Researcher: The target is a YjcQ family protein from Bacillota, and the site spans helices, loops and a strand.

Target sequence: MAKDDYFVIAYKILAYLYANLKACEDLDVETIMHNSPYIDIGESYWCYIIEHLLKDGYIEGISIKNGLDGFVYISNLDKIRITPLGIEFLKSESTMQKAKDFLKDIKAMIPMI

Starting nanobody: DVQLVESGGGLVQAGGSLRLSCAASGFTMKHYALYWGRQAPGKGREWVSGISSDGSHTAYASSVKGRFTISRDNAKNTLYLQMNNLKPEDTALYYCVKNKEYVVGLELPLDEDAYWGQGTQVTVSS

Predicted starting complex, target first:
């Protein structure tokens, strides 16, 4: 796997959201933004990943609209939460386990879940 | 808390130049598009320029295109506007602007959910 693999980035986002949910702490949206130390990818790819996590039902609390002018609007980004389906995916899916193992192999800092 | 503090305004003769700065805090600047807006005396706010989160794309109002240059230094959390060949009609209070919602577009939707600084006055005498 690579550091920018779809499932590696998805794991990092979902794991952060899940750890934050369990700790009952205020969400730091900046941690999961594109070009952050934790999520070191470009804006366009980040938007693609967020859109598909939402579409697949793994996250909730946000909405994404593509305007007629070509603008992308993400509403309520500070309300983003992992869903029960996202938790199941994070814990049970083989691609998530592979992503976790890859991150451990490269000694990346990831939340304990 | 988001804070936007503009500086660099002043009195300048027509044809002159000024460089505006905006010190940003309370958010990670490199994640967001940023904008300059202005408000002339007795008029509504207008979009002047926008710049993408990484600085790779810029857009300008037709009234300033070719004379103004927007730039950013994400390491210093600073947005800039280089204004050349200034005209009396450029006289306005200039604002640094960040949307509250996440937006990829470069043209600022006016009077919507955005943070506006206190502004810096630019006065162009004839």
């Amino acid at each position: 796997m690579a550091k920018d693999d779809y499932f590696v980035i998805a794991y990092k986002i979902l794991a952060y959201l899940y750890a934050n949910l369990k700790a009952c702490e205020d969400l730091d949206v900046e941690t999961i933004m594109h070009n952050s130390p934790y999520i070191d990818i470009g804006e366009s790819y980040w938007c693609y990943i967020i859109e598909h996590l939402l579409k697949d039902g793994y996250i909730e609390g946000i909405s994404i609209k593509n305007g007629l002018d070509g603008f992308v609007y993400i509403s309520n980004l500070d309300k983003i939460r992992i869903t029960p389906l996202g938790i199941e995916f994070l814990k049970s899916e083989s691609t998530m386990q592979k992503a976790k193992d890859f991150l451990k192999d490269i000694k990346a800092m990831i939340p304990m879940i | 808390d988001v804070q936007l503090v503009e500086s660099g305004g002043g009195l300048v003769q027509a044809g002159g130049s000024l460089r505006l700065s905006c010190a940003a805090s309370g958010f990670t600047m490199k994640h967001y598009a940023l904008y300059w807006g202005r408000q002339a005396p007795g008029k509504g706010r207008e979009w002047v320029s926008g710049i993408s989160s990484d600085g790779s794309h810029t857009a300008y109002a037709s009234s300033v295109k070719g004379r103004f240059t927007i730039s950013r230094d994400n390491a210093k959390n600073t947005l800039y506007l280089q204004m050349n060949n200034l005209k009396p009609e450029d006289t306005a209070l200039y604002y640094c602007v960040k949307n509250k919602e996440y937006v990829v577009g470069l043209e600022l939707p006016l009077d919507e959910d955005a943070y506006w600084g206190q502004g810096t006055q630019v006065t162009v005498s004839s």

How do they meet?

Modeller: Every structure and binding outcome here is computed rather than measured. The binder's CDR1 loop lies against target Glu30, Met33 and His34, while CDR3 pairs with the target strand through backbone hydrogen bonds to Val72 and Ile74.

Researcher: The first round makes T28V, S53T, L106F and P109I. Binder Thr28 hydrogen-bonds to target Glu30, and the others only graze the target. What happens?

Modeller: It ranks worse, with no reliable pose, so the start remains the current lead. Valine lacks threonine's hydrogen-bonding hydroxyl, though any of the edits could be responsible.

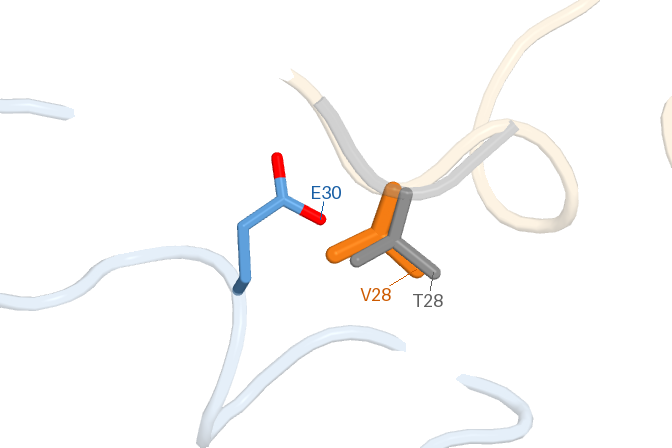
T28V is overlaid on the earlier pose near Glu30, with the old side chain gray, the new one orange and target residues blue. Dashes in these pictures mark polar contacts in a single prediction; only those that persist from model to model count as bonds in the text.

Researcher: What about T28N, H31F, H57R and E107R? Binder Thr28 and His31 hydrogen-bond to target Glu30, His57 has no stable contact, and Glu107 grazes target Phe71.

Modeller: A predicted gain, and all four enter the current lead. Phe31 packs against target Glu30, Met33 and Ser36, while Asn28 hardly reaches Glu30. Aromatic packing may outweigh the lost hydrogen bonds, but no edit is isolated.

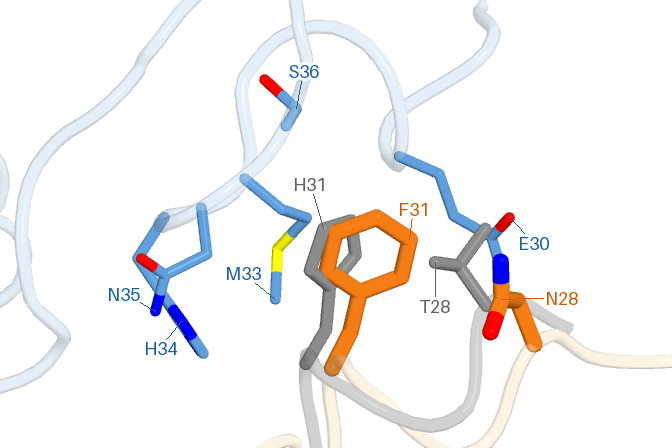
H31F and T28N are shown with target Glu30, Met33, His34 and Ser36.

Researcher: Next come Y102P, V103Y, V104T and P109I in CDR3. All four old residues contact the target strand, and Tyr102 also reaches target Met33, His34, Glu43, Trp46 and Leu77.

Modeller: This ranks worse. The binder shifts, with Thr104 taking over the backbone bond to target Ile74. Proline has neither an aromatic ring nor a backbone NH, which may upset the original pairing.

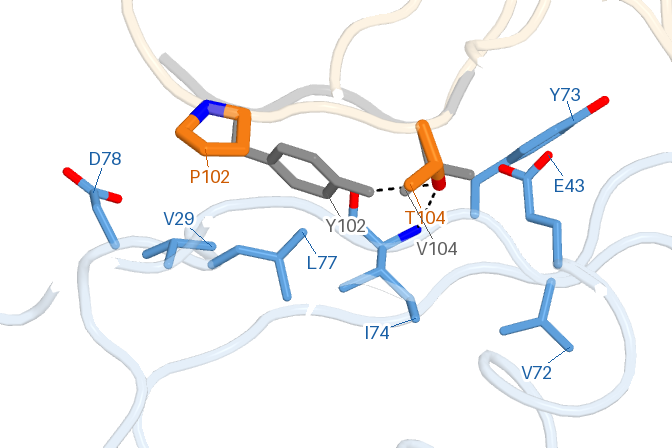
Y102P and V104T appear near target Val72, Ile74 and Leu77, with the old binder overlaid on the new pose.

Researcher: And S53P alone? Ser53, in CDR2, brushes target His34 and Glu43.

Modeller: A predicted loss. Pro53 rests against target His34, but binder Glu101 trades its hydrogen bond to the target's Asn76 backbone for one to Ser75, possibly a poor exchange.

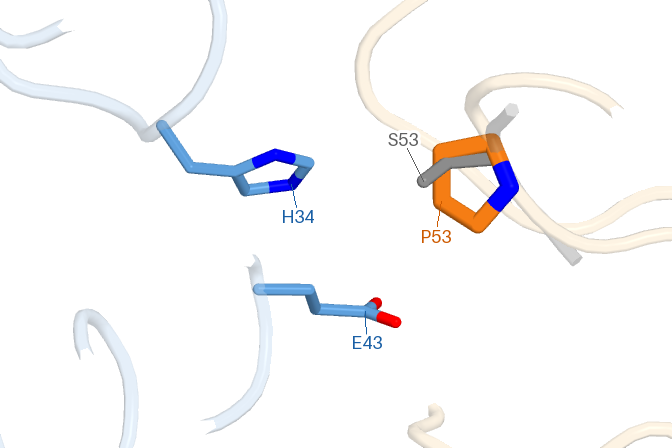
S53P is shown with target His34 and Glu43.

Researcher: How do F27I, F31L, Y32G and G105P fare? Of these, only Phe31 has substantial contacts, around target Met33.

Modeller: Far worse, with no dependable placement. Removing three aromatic rings may cost CDR1 both packing and shape, and proline may strain CDR3.

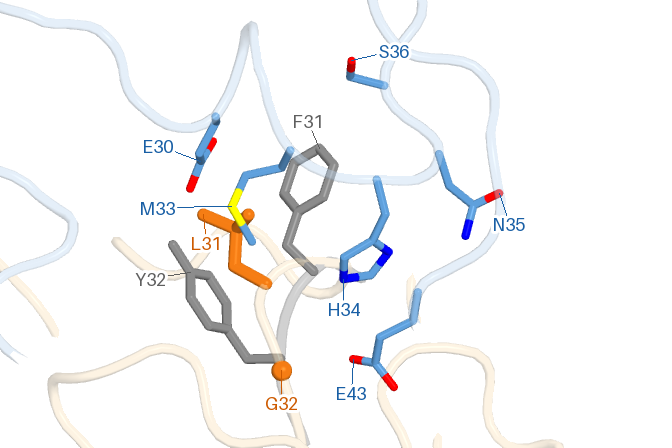
F31L and Y32G are overlaid on the earlier pose near target Glu30, Met33 and His34.

Researcher: What of Y102G? The tyrosine packs among target Met33, Trp46, Ile74 and Leu77 and hydrogen-bonds to His34 and Glu43.

Modeller: The predicted loss is large, and the pose becomes uncertain. This single edit suggests that Tyr102 is an anchor, its ring suiting the hydrophobic patch and its hydroxyl the polar neighbours.

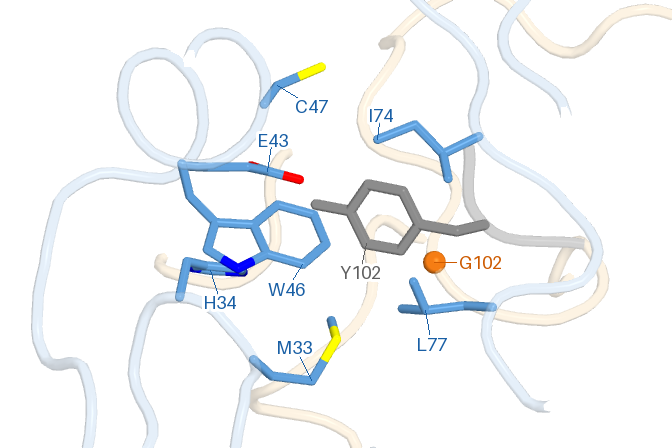
Y102G is shown with target Met33, His34, Glu43, Trp46 and Ile74.

Researcher: Binder Val103 lies against target Phe71 and Tyr73. What does V103I do?

Modeller: It ranks worse than the current lead. Ile103 keeps only Tyr73, and binder Glu101 again switches from target Asn76 to Ser75. The extra bulk may nudge the loop out of place.

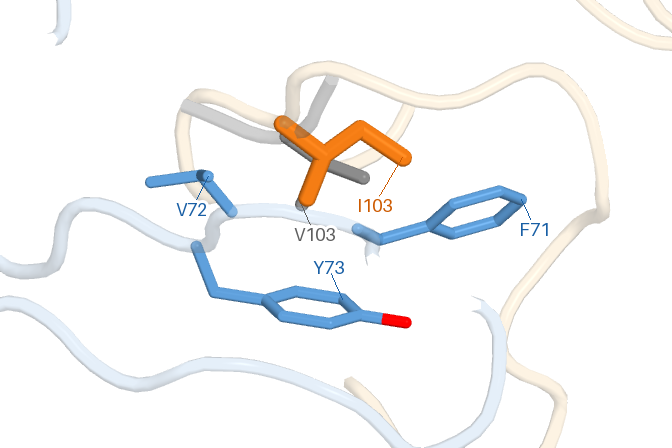
V103I is shown with target Phe71, Val72 and Tyr73.

Researcher: Consider Y102K, V103W, V104M and G105F, covering the stretch that runs along the target strand.

Modeller: That brings a large predicted loss and no credible pose. Losing Tyr102 could suffice, though the bulkier neighbours may also crowd the strand.

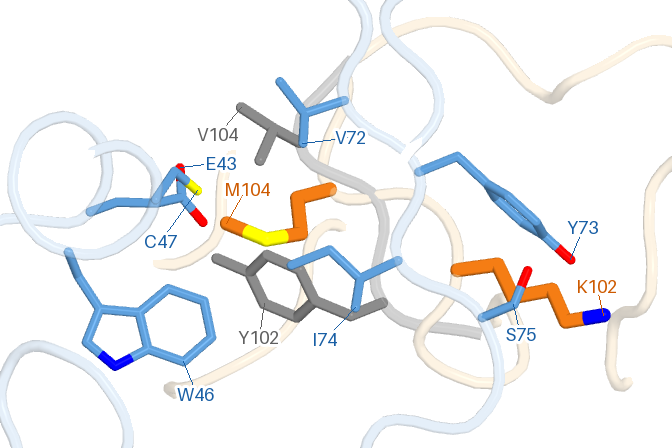
Y102K and V104M are overlaid on the earlier pose near target Glu43, Trp46 and Val72.

Researcher: And R107K, where the binder's arginine only skims target Phe71?

Modeller: It ranks worse. Lysine skims it too, but binder Pro109 and Glu112 lose their packing against target Phe71 and Tyr73, respectively. The charge is unchanged, so the effect may come through loop shape.

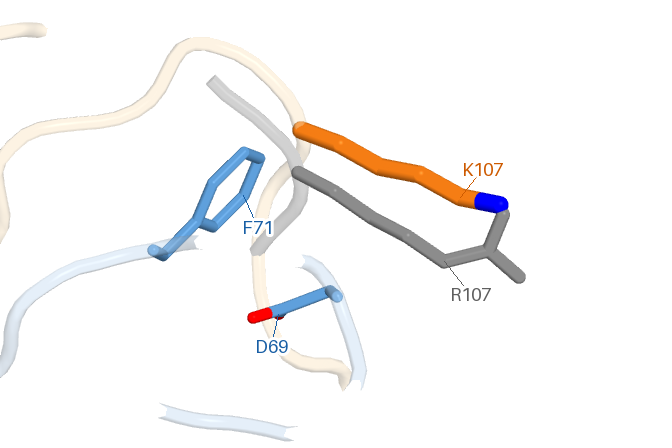
R107K is shown with target Asp69 and Phe71.

Researcher: This round pairs S52N with E112D. Binder Ser52 has no lasting contact, while Glu112 touches and hydrogen-bonds to target Tyr73.

Modeller: The pair ranks better and joins the current lead. Asp112 keeps both interactions, and Asn52 stays out of the interface. A shorter acid may hold Tyr73 with less flexibility, but the contacts do not explain the gain or say which edit supplies it.

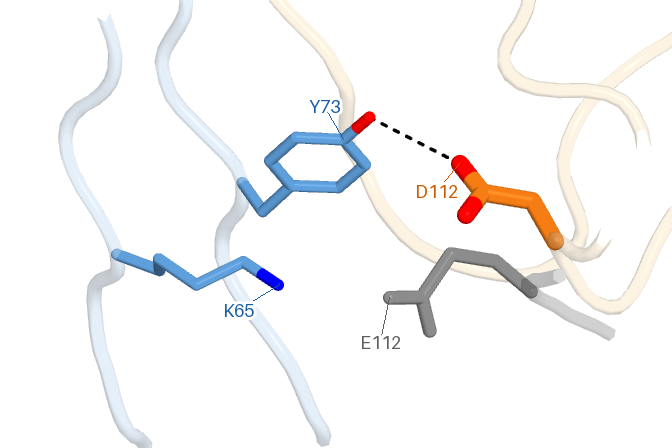
E112D is shown with target Lys65 and Tyr73.

Researcher: What about N99W, Y102F, V103K and L106F? Tyr102 hydrogen-bonds to target His34 and Glu43, Val103 meets target Tyr73, and the other two graze the strand.

Modeller: The result is a predicted loss. The binder moves, bringing Phe102 against target Val29, Glu30, Met33 and Leu77, and new hydrogen bonds such as Lys103 to target Tyr73 do not compensate. The missing hydroxyl may be what positions the ring, although the other edits cloud this.

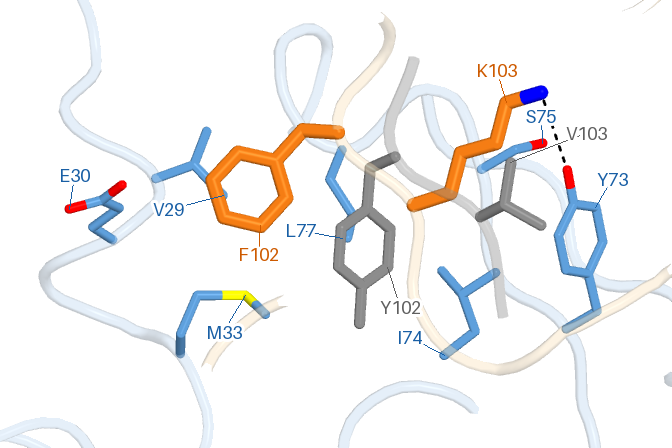
Y102F and V103K appear near target Met33, Tyr73 and Leu77, with the old binder overlaid on the new pose.

Researcher: Next are R57M and E101Q. Binder Arg57 makes no regular contact; Glu101 touches target Ser75 and hydrogen-bonds to the Asn76 backbone.

Modeller: They rank far worse. Gln101 bonds to Ser75 instead, and binder Tyr102 stops packing against target His34. A carboxylate may suit that backbone better than an amide, but removing the arginine's charge could also matter.

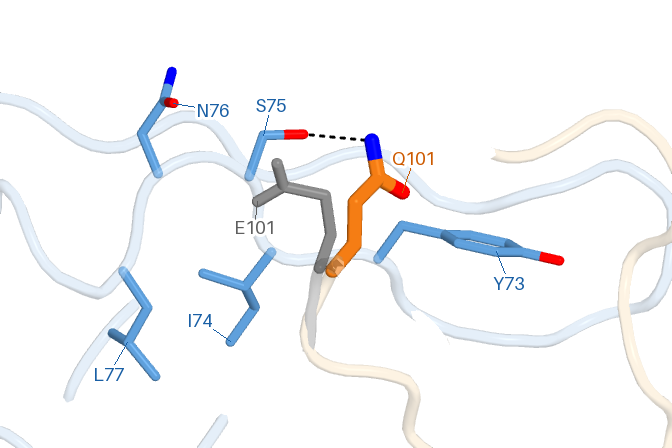
E101Q is shown with target Tyr73, Ser75 and Asn76.

Researcher: And D112P, replacing the aspartate that bonds to target Tyr73?

Modeller: A large predicted loss. Pro112 makes no stable contact, so the Tyr73 interaction probably matters, though proline may also distort CDR3.

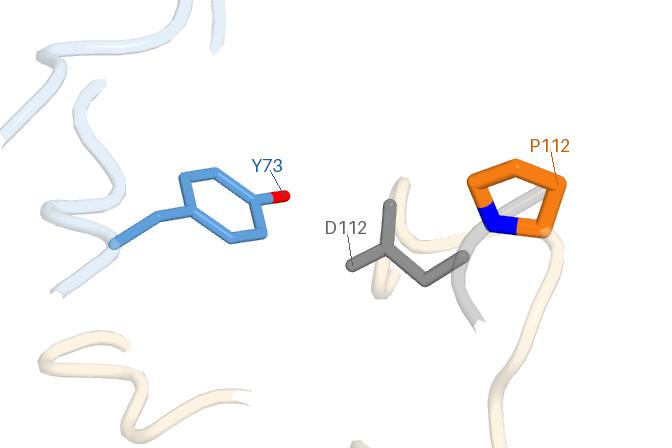
D112P is shown with target Tyr73.

Researcher: What does V103I do in the current lead, where Val103 touches only target Tyr73?

Modeller: Here it ranks far better and is kept. Ile103 spans target Phe71 and Tyr73, binder Glu101 also reaches Tyr73, and binder Asn28 and Tyr32 gain hydrogen bonds to target Glu30, although Tyr102 and Pro109 lose some packing. Only S52N and E112D separate this from the earlier V103I variant, so they may let the loop accommodate the larger side chain.

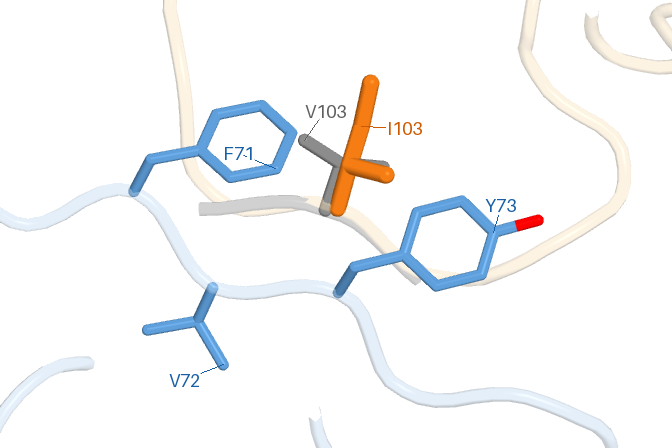
V103I is shown with target Phe71, Val72 and Tyr73.

Researcher: How about F31H and Y32R? Phe31 lies against target Glu30, Met33, His34 and Ser36, and Tyr32 hydrogen-bonds to Glu30.

Modeller: The design ranks far worse, without a trustworthy pose. The starting design docks with His31, which casts suspicion on Arg32 despite the nearby acid, but the effects cannot be separated.

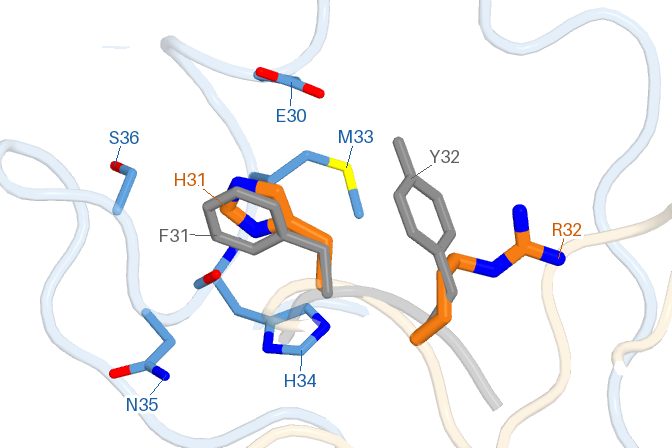
F31H and Y32R are shown with target Glu30, Met33 and His34.

Researcher: And E101H? The binder's glutamate touches target Tyr73 and Ser75 and bonds to the Asn76 backbone.

Modeller: The prediction is a large loss. His101 holds no steady contact, and CDR1 loses hydrogen bonds to target Glu30 and His34, despite added packing elsewhere in CDR3. The glutamate may help seat the whole binder.

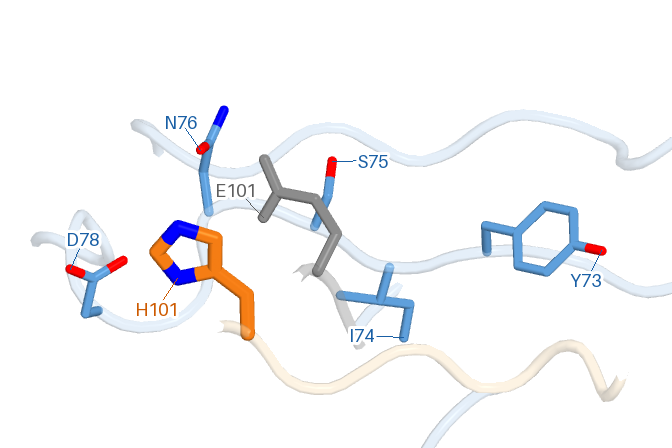
E101H is shown with target Tyr73, Ser75 and Asn76.

Researcher: What follows from F31E and R107V? Phe31 covers the target patch around Glu30 and Met33, while Arg107 brushes target Phe71.

Modeller: It ranks far worse, and no clear pose emerges. Glu31 would put a negative charge beside target Glu30 and give up ring packing; Val107 may contribute too.

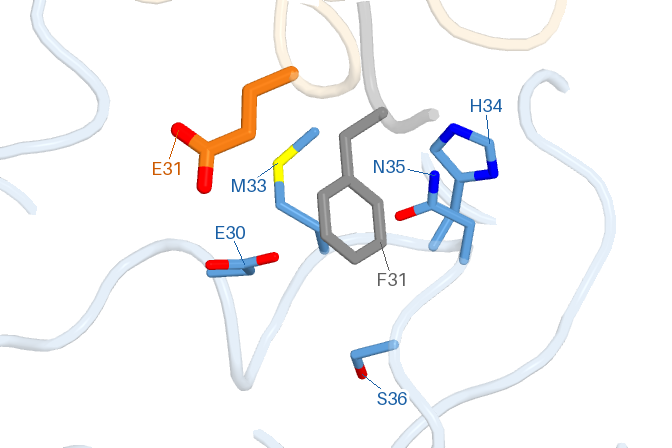
F31E is shown with target Glu30, Met33 and Ser36.

Researcher: Then F27Q and Y32G? Binder Phe27 grazes target Glu30, which Tyr32 both touches and hydrogen-bonds to.

Modeller: Another large predicted loss, with the placement unresolved. Glycine cannot replace the tyrosine's contacts, and losing both rings may loosen CDR1.

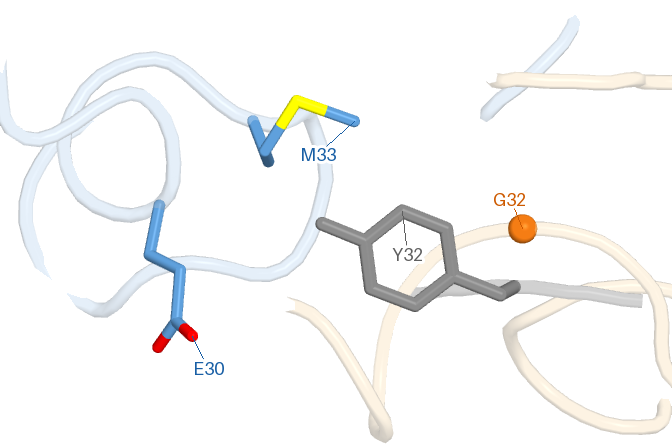
Y32G is shown with target Glu30 and Met33.

Researcher: What about N28D, Y32G, Y102W and D112T? Asn28 and Tyr32 bond to target Glu30, Tyr102 to target His34 and Glu43, and Asp112 to target Tyr73.

Modeller: This ranks far worse and has no convincing pose. Asp28 may repel Glu30, and tryptophan may fit poorly in the tyrosine's place, but too much changes to blame one edit.

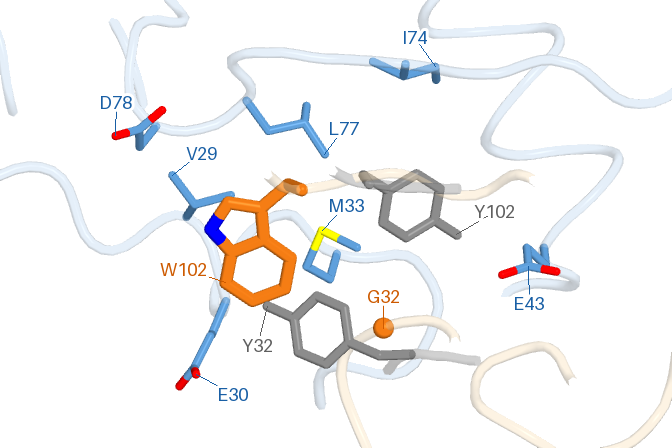
Y102W and Y32G are shown with target Glu30, Met33, Glu43 and Ile74.

Researcher: Which design comes out best overall?

Modeller: The one carrying T28N, H31F, S52N, H57R, V103I, E107R and E112D. It ranks far better than the start, with a confidently predicted interface.

Its sequence: DVQLVESGGGLVQAGGSLRLSCAASGFNMKFYALYWGRQAPGKGREWVSGINSDGSRTAYASSVKGRFTISRDNAKNTLYLQMNNLKPEDTALYYCVKNKEYIVGLRLPLDDDAYWGQGTQVTVSS

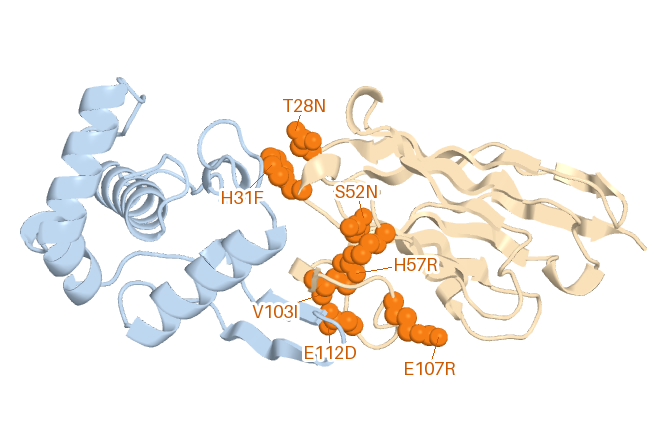
The final complex shows the target in pale blue, the binder in pale orange and the side chains changed from the start as orange spheres.

Researcher: So what does this target want from a binder?

Modeller: The predictions favor a CDR3 that pairs with the target strand through the backbones of positions 102 and 104, with Tyr102 supplying both hydrophobic packing and hydrogen bonds. Around it they favor Glu101 for the target's Asn76 backbone, an acid at 112 for target Tyr73, and a branched hydrophobic residue at 103 for target Phe71 and Tyr73. Isoleucine ranks better there only with Asn52 and Asp112 present. In CDR1, they favor aromatic Phe31 and Tyr32 against the target surface around Glu30.

They disfavor removing the ring at 102, histidine at 101, proline at 53 or 112, and even lysine for arginine at 107. On the less direct evidence of combined edits, they also disfavor stripping CDR1 of its rings or placing charges at 31 and 32.